# Designing a minibinder for a Chryseobacterium DUF4369 protein

The target, a DUF4369 domain-containing protein (possibly just one domain of it): MKKIILIFFLLMLTLGYAQKLPIFALRSEVGSYTQFGLRGLNKNHLYVILGASDPSPGSPSQYLMYIFTEKGDVSAYYKDGPLSSKIVELSQEDKKRLFNIIQSKKFKKFLKYNQADFELKDKNKNYPVLLDTTYSLTVIQNNKQNSYSYLSKKYLKSDHPRINKRMLKKYVTILDMFGEVKTNKSIEFP

The starting binder, 64 residues long: MSIKEEAKKILQNPDYEEKLDKLAELIDKYDEAGGLTEEEEKLVNFIRAMIMLLDVEAGKERLQ

Backbone model:
């Protein structure tokens, strides 16, 4: 038996074994005010839900949900209409990238912030609020959640006094990590 | 009857709240039973995501 073949086989086994689900100290209990349906929650899963909401009346919100399991698997679901959810096919490379994101130091450090950290000092509170598309991130694990909503990265170059550029940069860095995952074929369900 | 067939039957119900309750009961049944095949686990997780994402519009109305 060639040593190289055995070493390669053992490495392949350990690679499949290394996808662990991190445990986060999320800040809020899920409850009746959570915008997502709680009837479907499994406490052993980690949920990462990305959303985009346009302030225009009648414009539907769009969501991309990742479900990470204790078995080291991840699945993706996309909502772009009132009654449709689509399975997003993920390659093994995409699954590895998603696990690398949730295992990253940047992601864990970001979860220590809350929505109030996006607020500015008192002197800037008197400026008009911005009405534009907001991008949301919701993380759910063990019946707890962190939820964030803020403006797009186009505001990184803005001088508008209502914008917390420091927090926007941190937030965009996190959202861009997820934005690098390619989508695959969708599978309809009735 | 398969998970897919059970879910399709429930989805024919025009009552939005009853439909979501029945779908939640269905996935709870399989979560408790355990021992799901890979195909069954995919279907259960798809139903789970559907419940969570369909309820979003109702949740927004409750928050207003």
């Amino acid at each position: 038996m060639k040593k190289i073949i055995l070493i390669f086989f053992l490495l392949m086994l350990t690679l499949g074994y290394a996808q662990k689900l991190p445990i986060f100290a999320l800040r809020s209990e899920v409850g009746s005010y959570t915008q997502f349906g709680l009837r479907g929650l499994n406490k052993n899963h980690l949920y990462v839900i990305l959303g985009a909401s346009d302030p225009s009346p009648g414009s539907p919100s769009q969501y991309l949900m990742y479900i990470f399991t204790e078995k080291g698997d991840v699945s993706a679901y996309y909502k772009d209409g009132p009654l449709s959810s689509k399975i997003v096919e993920l390659s093994q490379e995409d699954k590895k990238r998603l696990f690398n994101i949730i295992q990253s130091k940047k992601f864990k450090k970001f979860l220590k912030y809350n929505q109030a950290d996006f607020e500015l000092k008192d002197k800037n509170k008197n400026y008009p609020v911005l009405l534009d598309t907001t991008y949301s991130l919701t993380v759910i694990q063990n019946n707890k959640q962190n939820s964030y909503s803020y403006l797009s990265k186009k505001y990184l170059k803005s001088d508008h006094p209502r914008i917390n550029k420091r927090m926007l940069k941190k937030y965009v860095t996190i959202l861009d990590m997820f934005g690098e995952v390619k989508t695959n074929k969708s599978i309809e369900f009735p | 009857m398969s998970i897919k067939e059970e879910a399709k039957k429930i989805l024919q119900n025009p009552d939005y709240e009853e439909k979501l309750d029945k779908l939640a009961e269905l996935i709870d049944k399989y979560d408790e039973a355990g021992g799901l095949t890979e195909e069954e686990e995919k279907l259960v997780n798809f139903i789970r995501a559907m419940i969570m994402l369909l309820d979003v519009e109702a949740g927004k109305e409750r928050l207003q």

The site is a sheet bordered by loops. The target's strands present Y47, Y63, M65, I67, Y77 and K79, with one loop running through F36, R39 and G40 and another through L83. The binder lays its third helix across the sheet, while its second helix meets target R39 and its first touches target F189 and P190.

All structures and effects described here are computational predictions of the interface, not measurements. Each candidate is made from the best design so far and compared with it.

## K8T/K42P

Q: What happens with K8T in helix 1 and K42P in helix 3?

A: The pair is predicted to destabilize the complex, and is dropped. Binder K8 had rested on target P190, and K42 had grazed target Y77. The candidate has no reliable pose. Proline may disrupt the helix, but neither mutation is tested alone.

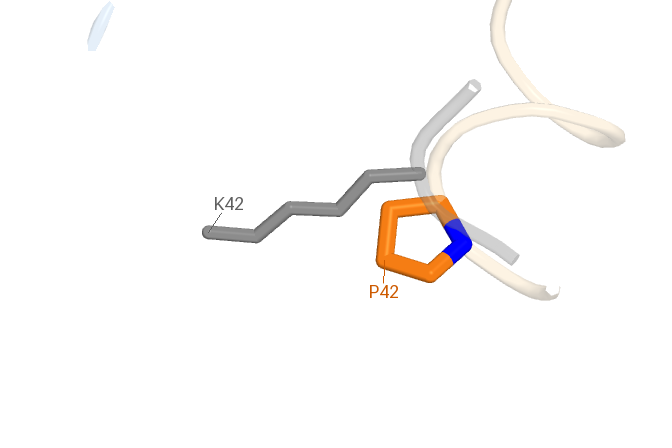
K42P, with no target residue near enough to draw; in close-ups the old side chain is gray, the new one orange and target residues blue. Dashes in these pictures mark polar contacts in a single prediction; the text counts only contacts that most of the models share.

## A24I/D31N/M52S/V56L

Q: How does A24I/D31N/M52S/V56L fare across helices 2 and 3?

A: It is predicted to destabilize the complex severely, leaving the pose uncertain, and is discarded. Binder M52 had packed against target L41, Y47 and M65, a hydrophobic patch that serine probably fills poorly. Binder A24 (against target R39) and V56 (against target F36 and Y63) also grow, and D31 changes near target N42, so the cause stays open.

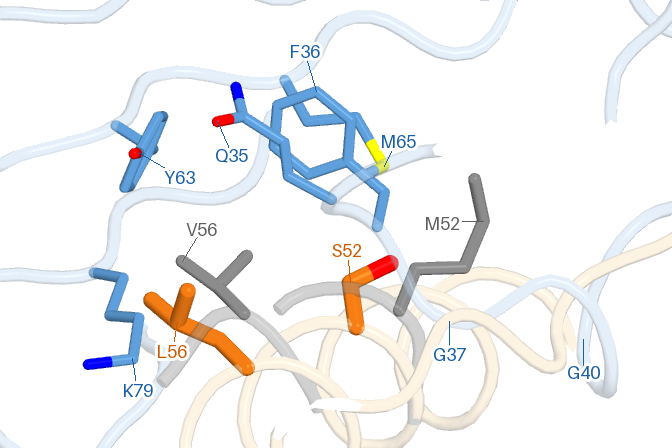
M52S and V56L, overlaid on the earlier pose, with target F36, G37, Y63 and M65.

## L20A/L54E

Q: What follows from L20A in helix 2 and L54E in helix 3?

A: Together they are predicted to stabilize the complex, and both are carried forward. Binder A20 still touches target R39. E54 keeps the leucine's contact with target L83, adds a hydrogen bond to its backbone and reaches target K79. An acid plausibly suits this spot beside a lysine, though L20A may contribute too.

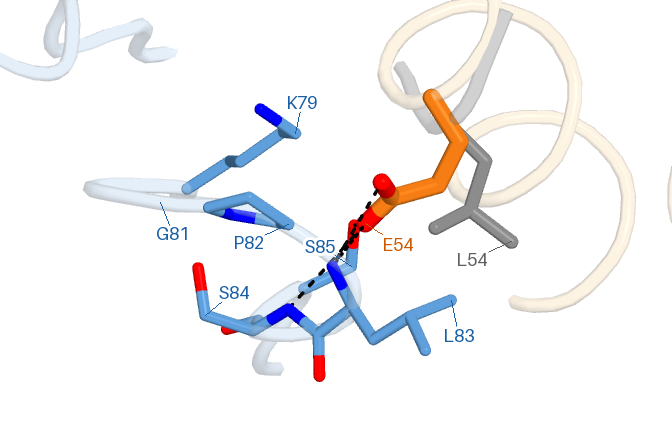
L54E with target K79, L83 and neighboring loop residues.

## Y16M

Q: What does Y16M do in helix 2?

A: The model predicts that it destabilizes the complex, so tyrosine stays. Binder Y16 had only brushed target R39, whereas M16 packs against target F36. However, binder A24 leaves target R39, and binder E41 loses its salt bridge to target K71. These losses may outweigh the new packing.

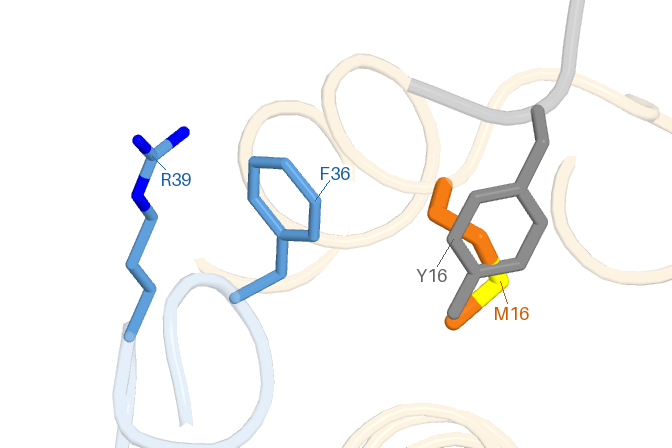
Y16M with target F36 and R39.

## M52I

Q: How does the complex respond to M52I in helix 3?

A: M52I is predicted to stabilize it greatly and joins the best design so far. Isoleucine keeps the packing against target L41, Y47 and M65 but gives up a backbone hydrogen bond to target G37. Binder D55 and E57 gain hydrogen bonds to the backbones of target R39 and S61, respectively. A shorter, stiffer hydrophobic side chain may seat the helix better.

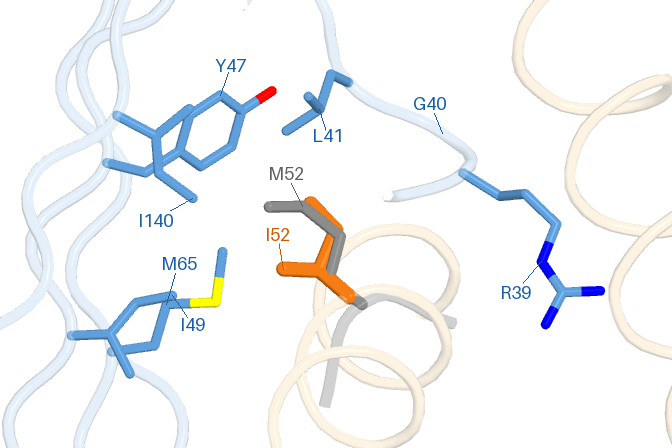
M52I with target L41, Y47, M65 and their neighbors.

## E17D

Q: What comes of shortening an acid in helix 2 with E17D?

A: Predicted stability is essentially unchanged, and the mutation is not kept. Binder D17 preserves the salt bridge to target R39 and adds a hydrogen bond through its backbone, while binder K60 loses one to target S59. Either acid appears to serve.

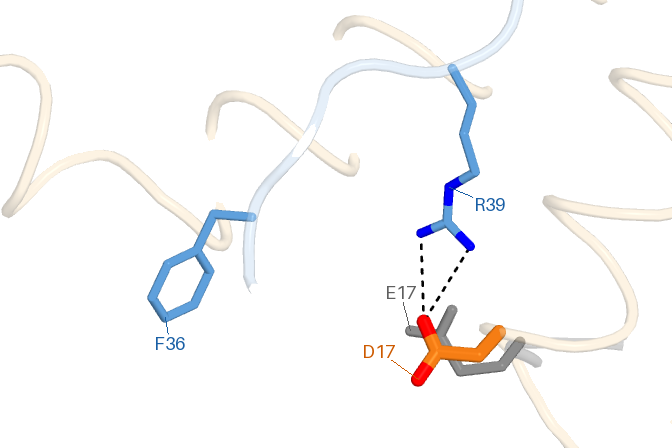
E17D with target F36 and R39.

## D31N/N45D/L63A/Q64M

Q: What is the effect of D31N/N45D/L63A/Q64M?

A: This candidate is predicted to destabilize the complex sharply and is set aside. The pose shifts. In helix 2, N31 lacks the aspartate's hydrogen bond to target N42. In helix 3, D45 leaves target I67 and A63 leaves target Y33, while the terminal M64 makes no lasting contact. With losses so scattered, no single mutation can be blamed.

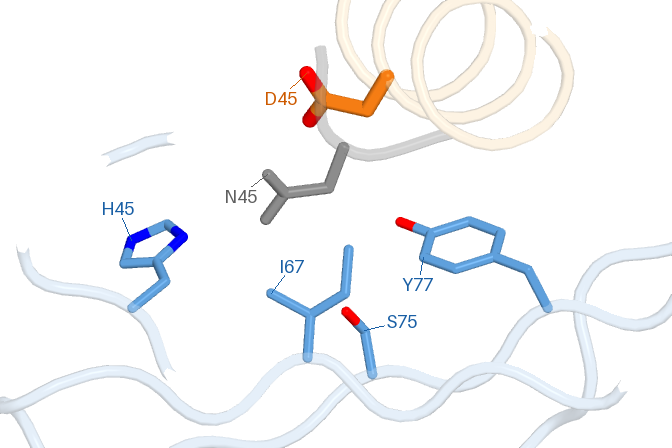
N45D with target H45, I67, S75 and Y77.

## Y16M/N45I

Q: What happens when Y16M is paired with N45I in helix 3?

A: The prediction is a much less stable complex, and neither is kept. Binder I45 adds target Y77 to the existing contact with target I67, while residue 16 has no steady contact before or after. Elsewhere, binder I27 leaves target G40, and binder F46 leaves target S85 and K86. Y16M was unfavorable alone earlier, so the role of N45I is unclear.

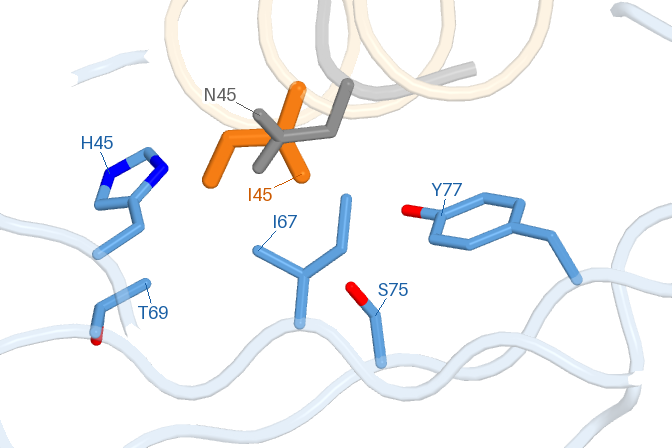
N45I with target H45, I67, T69, S75 and Y77.

## G59N

Q: What does G59N do late in helix 3?

A: It is predicted to destabilize the complex strongly, so glycine remains. Binder G59 had no steady contact, and N59 only grazes target Y33. Further away, binder E54 loses its salt bridge to target K79 and its hydrogen bond to target L83. The added side chain may nudge the helix, but local contacts do not explain so large an effect.

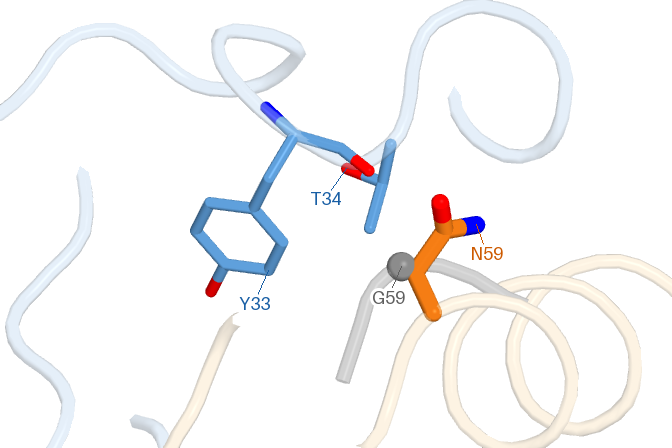
G59N with target Y33 and T34.

## E17D/I51V/K60R/E61R

Q: How does E17D in helix 2 fare alongside I51V/K60R/E61R in helix 3?

A: The set is predicted to stabilize the complex, and all four are carried forward. Binder R60 retains the lysine's hydrogen bonds to target S59 and S61 and also packs on target S53, perhaps thanks to its longer reach. V51 still meets target R39, D17 loses it, and R61 has no steady partner. Binder Y16 and L23 now engage target L83. The gain cannot be assigned to any one mutation.

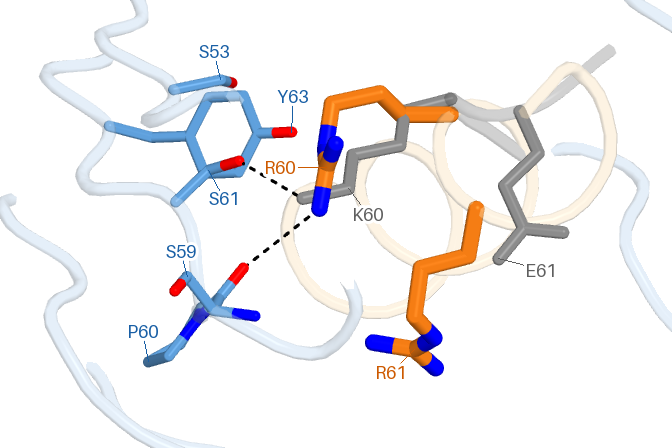
K60R and E61R with target S53, S59, P60, S61 and Y63.

## K4M/D31N/I52E/L53V

Q: What results from K4M/D31N/I52E/L53V, which spans all three helices?

A: A large destabilization is predicted, with no dependable pose, and the set is dropped. Binder I52 and L53 had covered the sheet around target Y47, Y63 and M65. Burying a charge there is probably costly, and valine offers less reach. Binder D31 had also bonded to target N42, whereas K4 had no steady contact. Their separate effects are unknown.

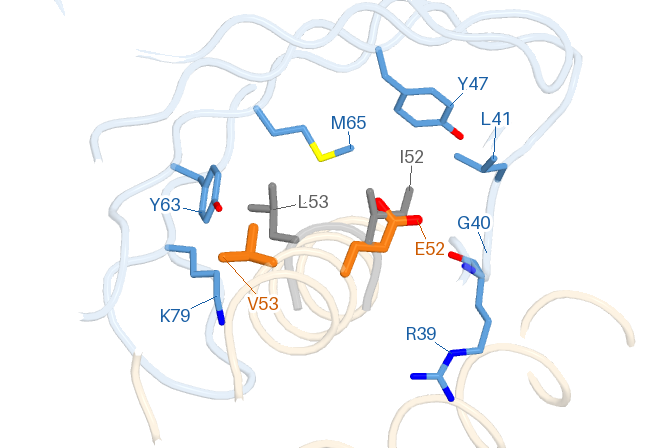
I52E and L53V, overlaid on the earlier pose, with target L41, Y47, Y63 and M65.

## L23F/R48G

Q: What do L23F in helix 2 and R48G in helix 3 do?

A: They are predicted to destabilize the complex greatly and are not retained. Binder R48 had hydrogen-bonded to the backbone of target G40 and packed on target H45 and Y47. Glycine has no side chain to do this. The pose shifts, and binder F23 meets target F36, G37 and G40 instead of L83. Either the lost anchor or the added bulk could be responsible.

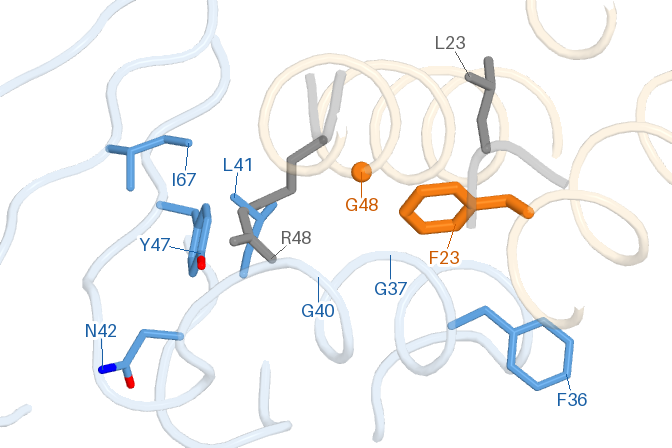
R48G and L23F with target F36, G37, G40 and Y47.

## N45R

Q: How does N45R fare in helix 3?

A: It neither stabilizes nor destabilizes the predicted complex appreciably, so asparagine stays. Binder R45 keeps target I67, trading target Y77 for a salt bridge to target D73 and a hydrogen bond to target S75. Meanwhile, binder Y16 loses its hydrogen bond to target L83, and binder L23 leaves that residue. Gains and losses seem to cancel.

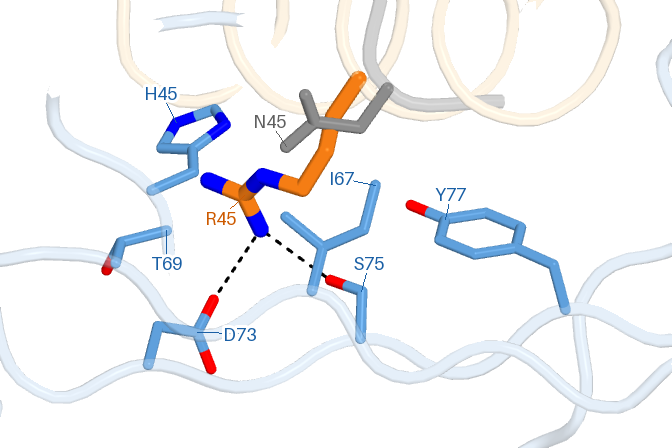
N45R with target I67, D73, S75 and Y77.

## L11F

Q: What does L11F do in helix 1?

A: Predicted stability stays about level, and leucine is retained. Neither side chain steadily touches the target in this design, so the aromatic ring probably has little to act on.

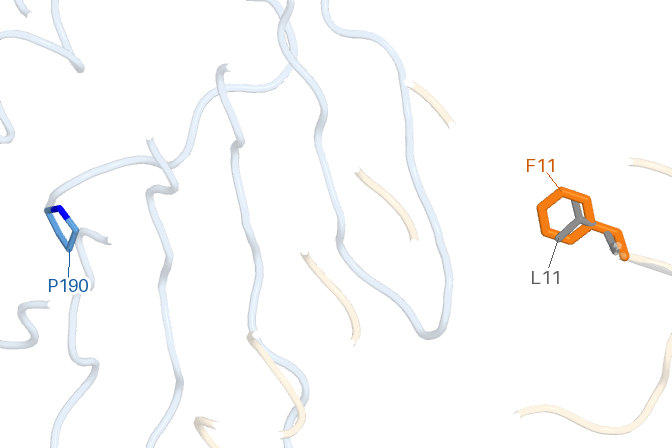
L11F with target P190.

## Q12K/Y16M/N45I/R60K

Q: What follows from Q12K/Y16M/N45I/R60K?

A: The combination is predicted to destabilize the complex and is dropped. Binder M16 still packs on target P82 and L83 but loses the tyrosine's hydrogen bond to the L83 backbone. Binder K60 loses the bonds to target S59 and S61. I45 adds contact with target H45, and K12 makes no steady contact. The lost hydrogen bonds may together outweigh the added packing.

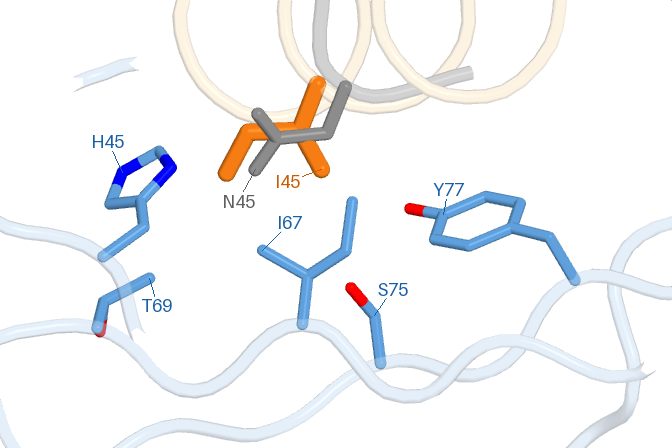
N45I with target H45, I67, T69, S75 and Y77.

## K19L/D31F

Q: What happens with K19L/D31F in helix 2?

A: The pair is predicted to destabilize the complex severely and is discarded. No reliable pose emerges. Binder K19 had packed on target L83, and phenylalanine cannot reproduce D31's hydrogen bond to target N42. Every candidate that replaces D31 fares much worse, which suggests it matters, though it never changes alone.

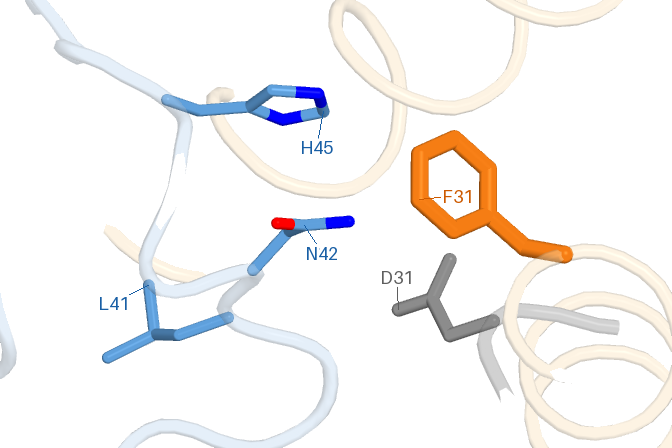
D31F, overlaid on the earlier pose, with target L41, N42 and H45.

## The resulting design

The best design overall carries E17D/L20A/I51V/M52I/L54E/K60R/E61R: MSIKEEAKKILQNPDYDEKADKLAELIDKYDEAGGLTEEEEKLVNFIRAMVILEDVEAGRRRLQ

Its complex is predicted to be far more stable than the starting one, with a confidently modelled interface.

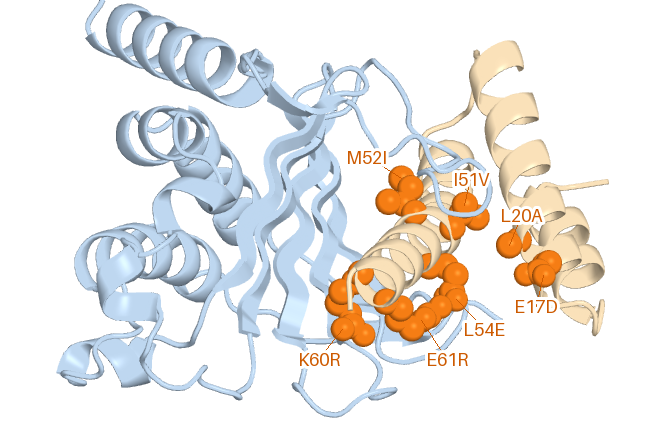
The whole final complex, with the target pale blue, the binder pale orange and side chains that differ from the start as orange spheres.

## What this target wants from a binder

The predictions favor a hydrophobic core on helix 3. The clearest evidence is for isoleucine at binder position 52, against target L41, Y47 and M65. Beside it, binder L53 covers target Y63 and M65, and binder F46 and A49 cover target Y77.

Around that core, they favor polar anchors, although these are supported by contacts and combined mutations. Acids at binder 21 and 55 pair with target R39, and one at binder 54 pairs with target K79. Binder D31 bonds to target N42, binder R48 to target G40, and binder E57 and R60 to the target's S61 loop. Tyrosine at binder 16 supplies both packing and a hydrogen bond at target L83.

The predictions disfavor methionine at binder 16 and asparagine in place of G59. Less certainly, they argue against a polar residue at 52, proline at 42, and replacing D31 or R48. Extra contacts are no guarantee of a gain, as N45R shows, so judge each mutation by what it does to the whole interface.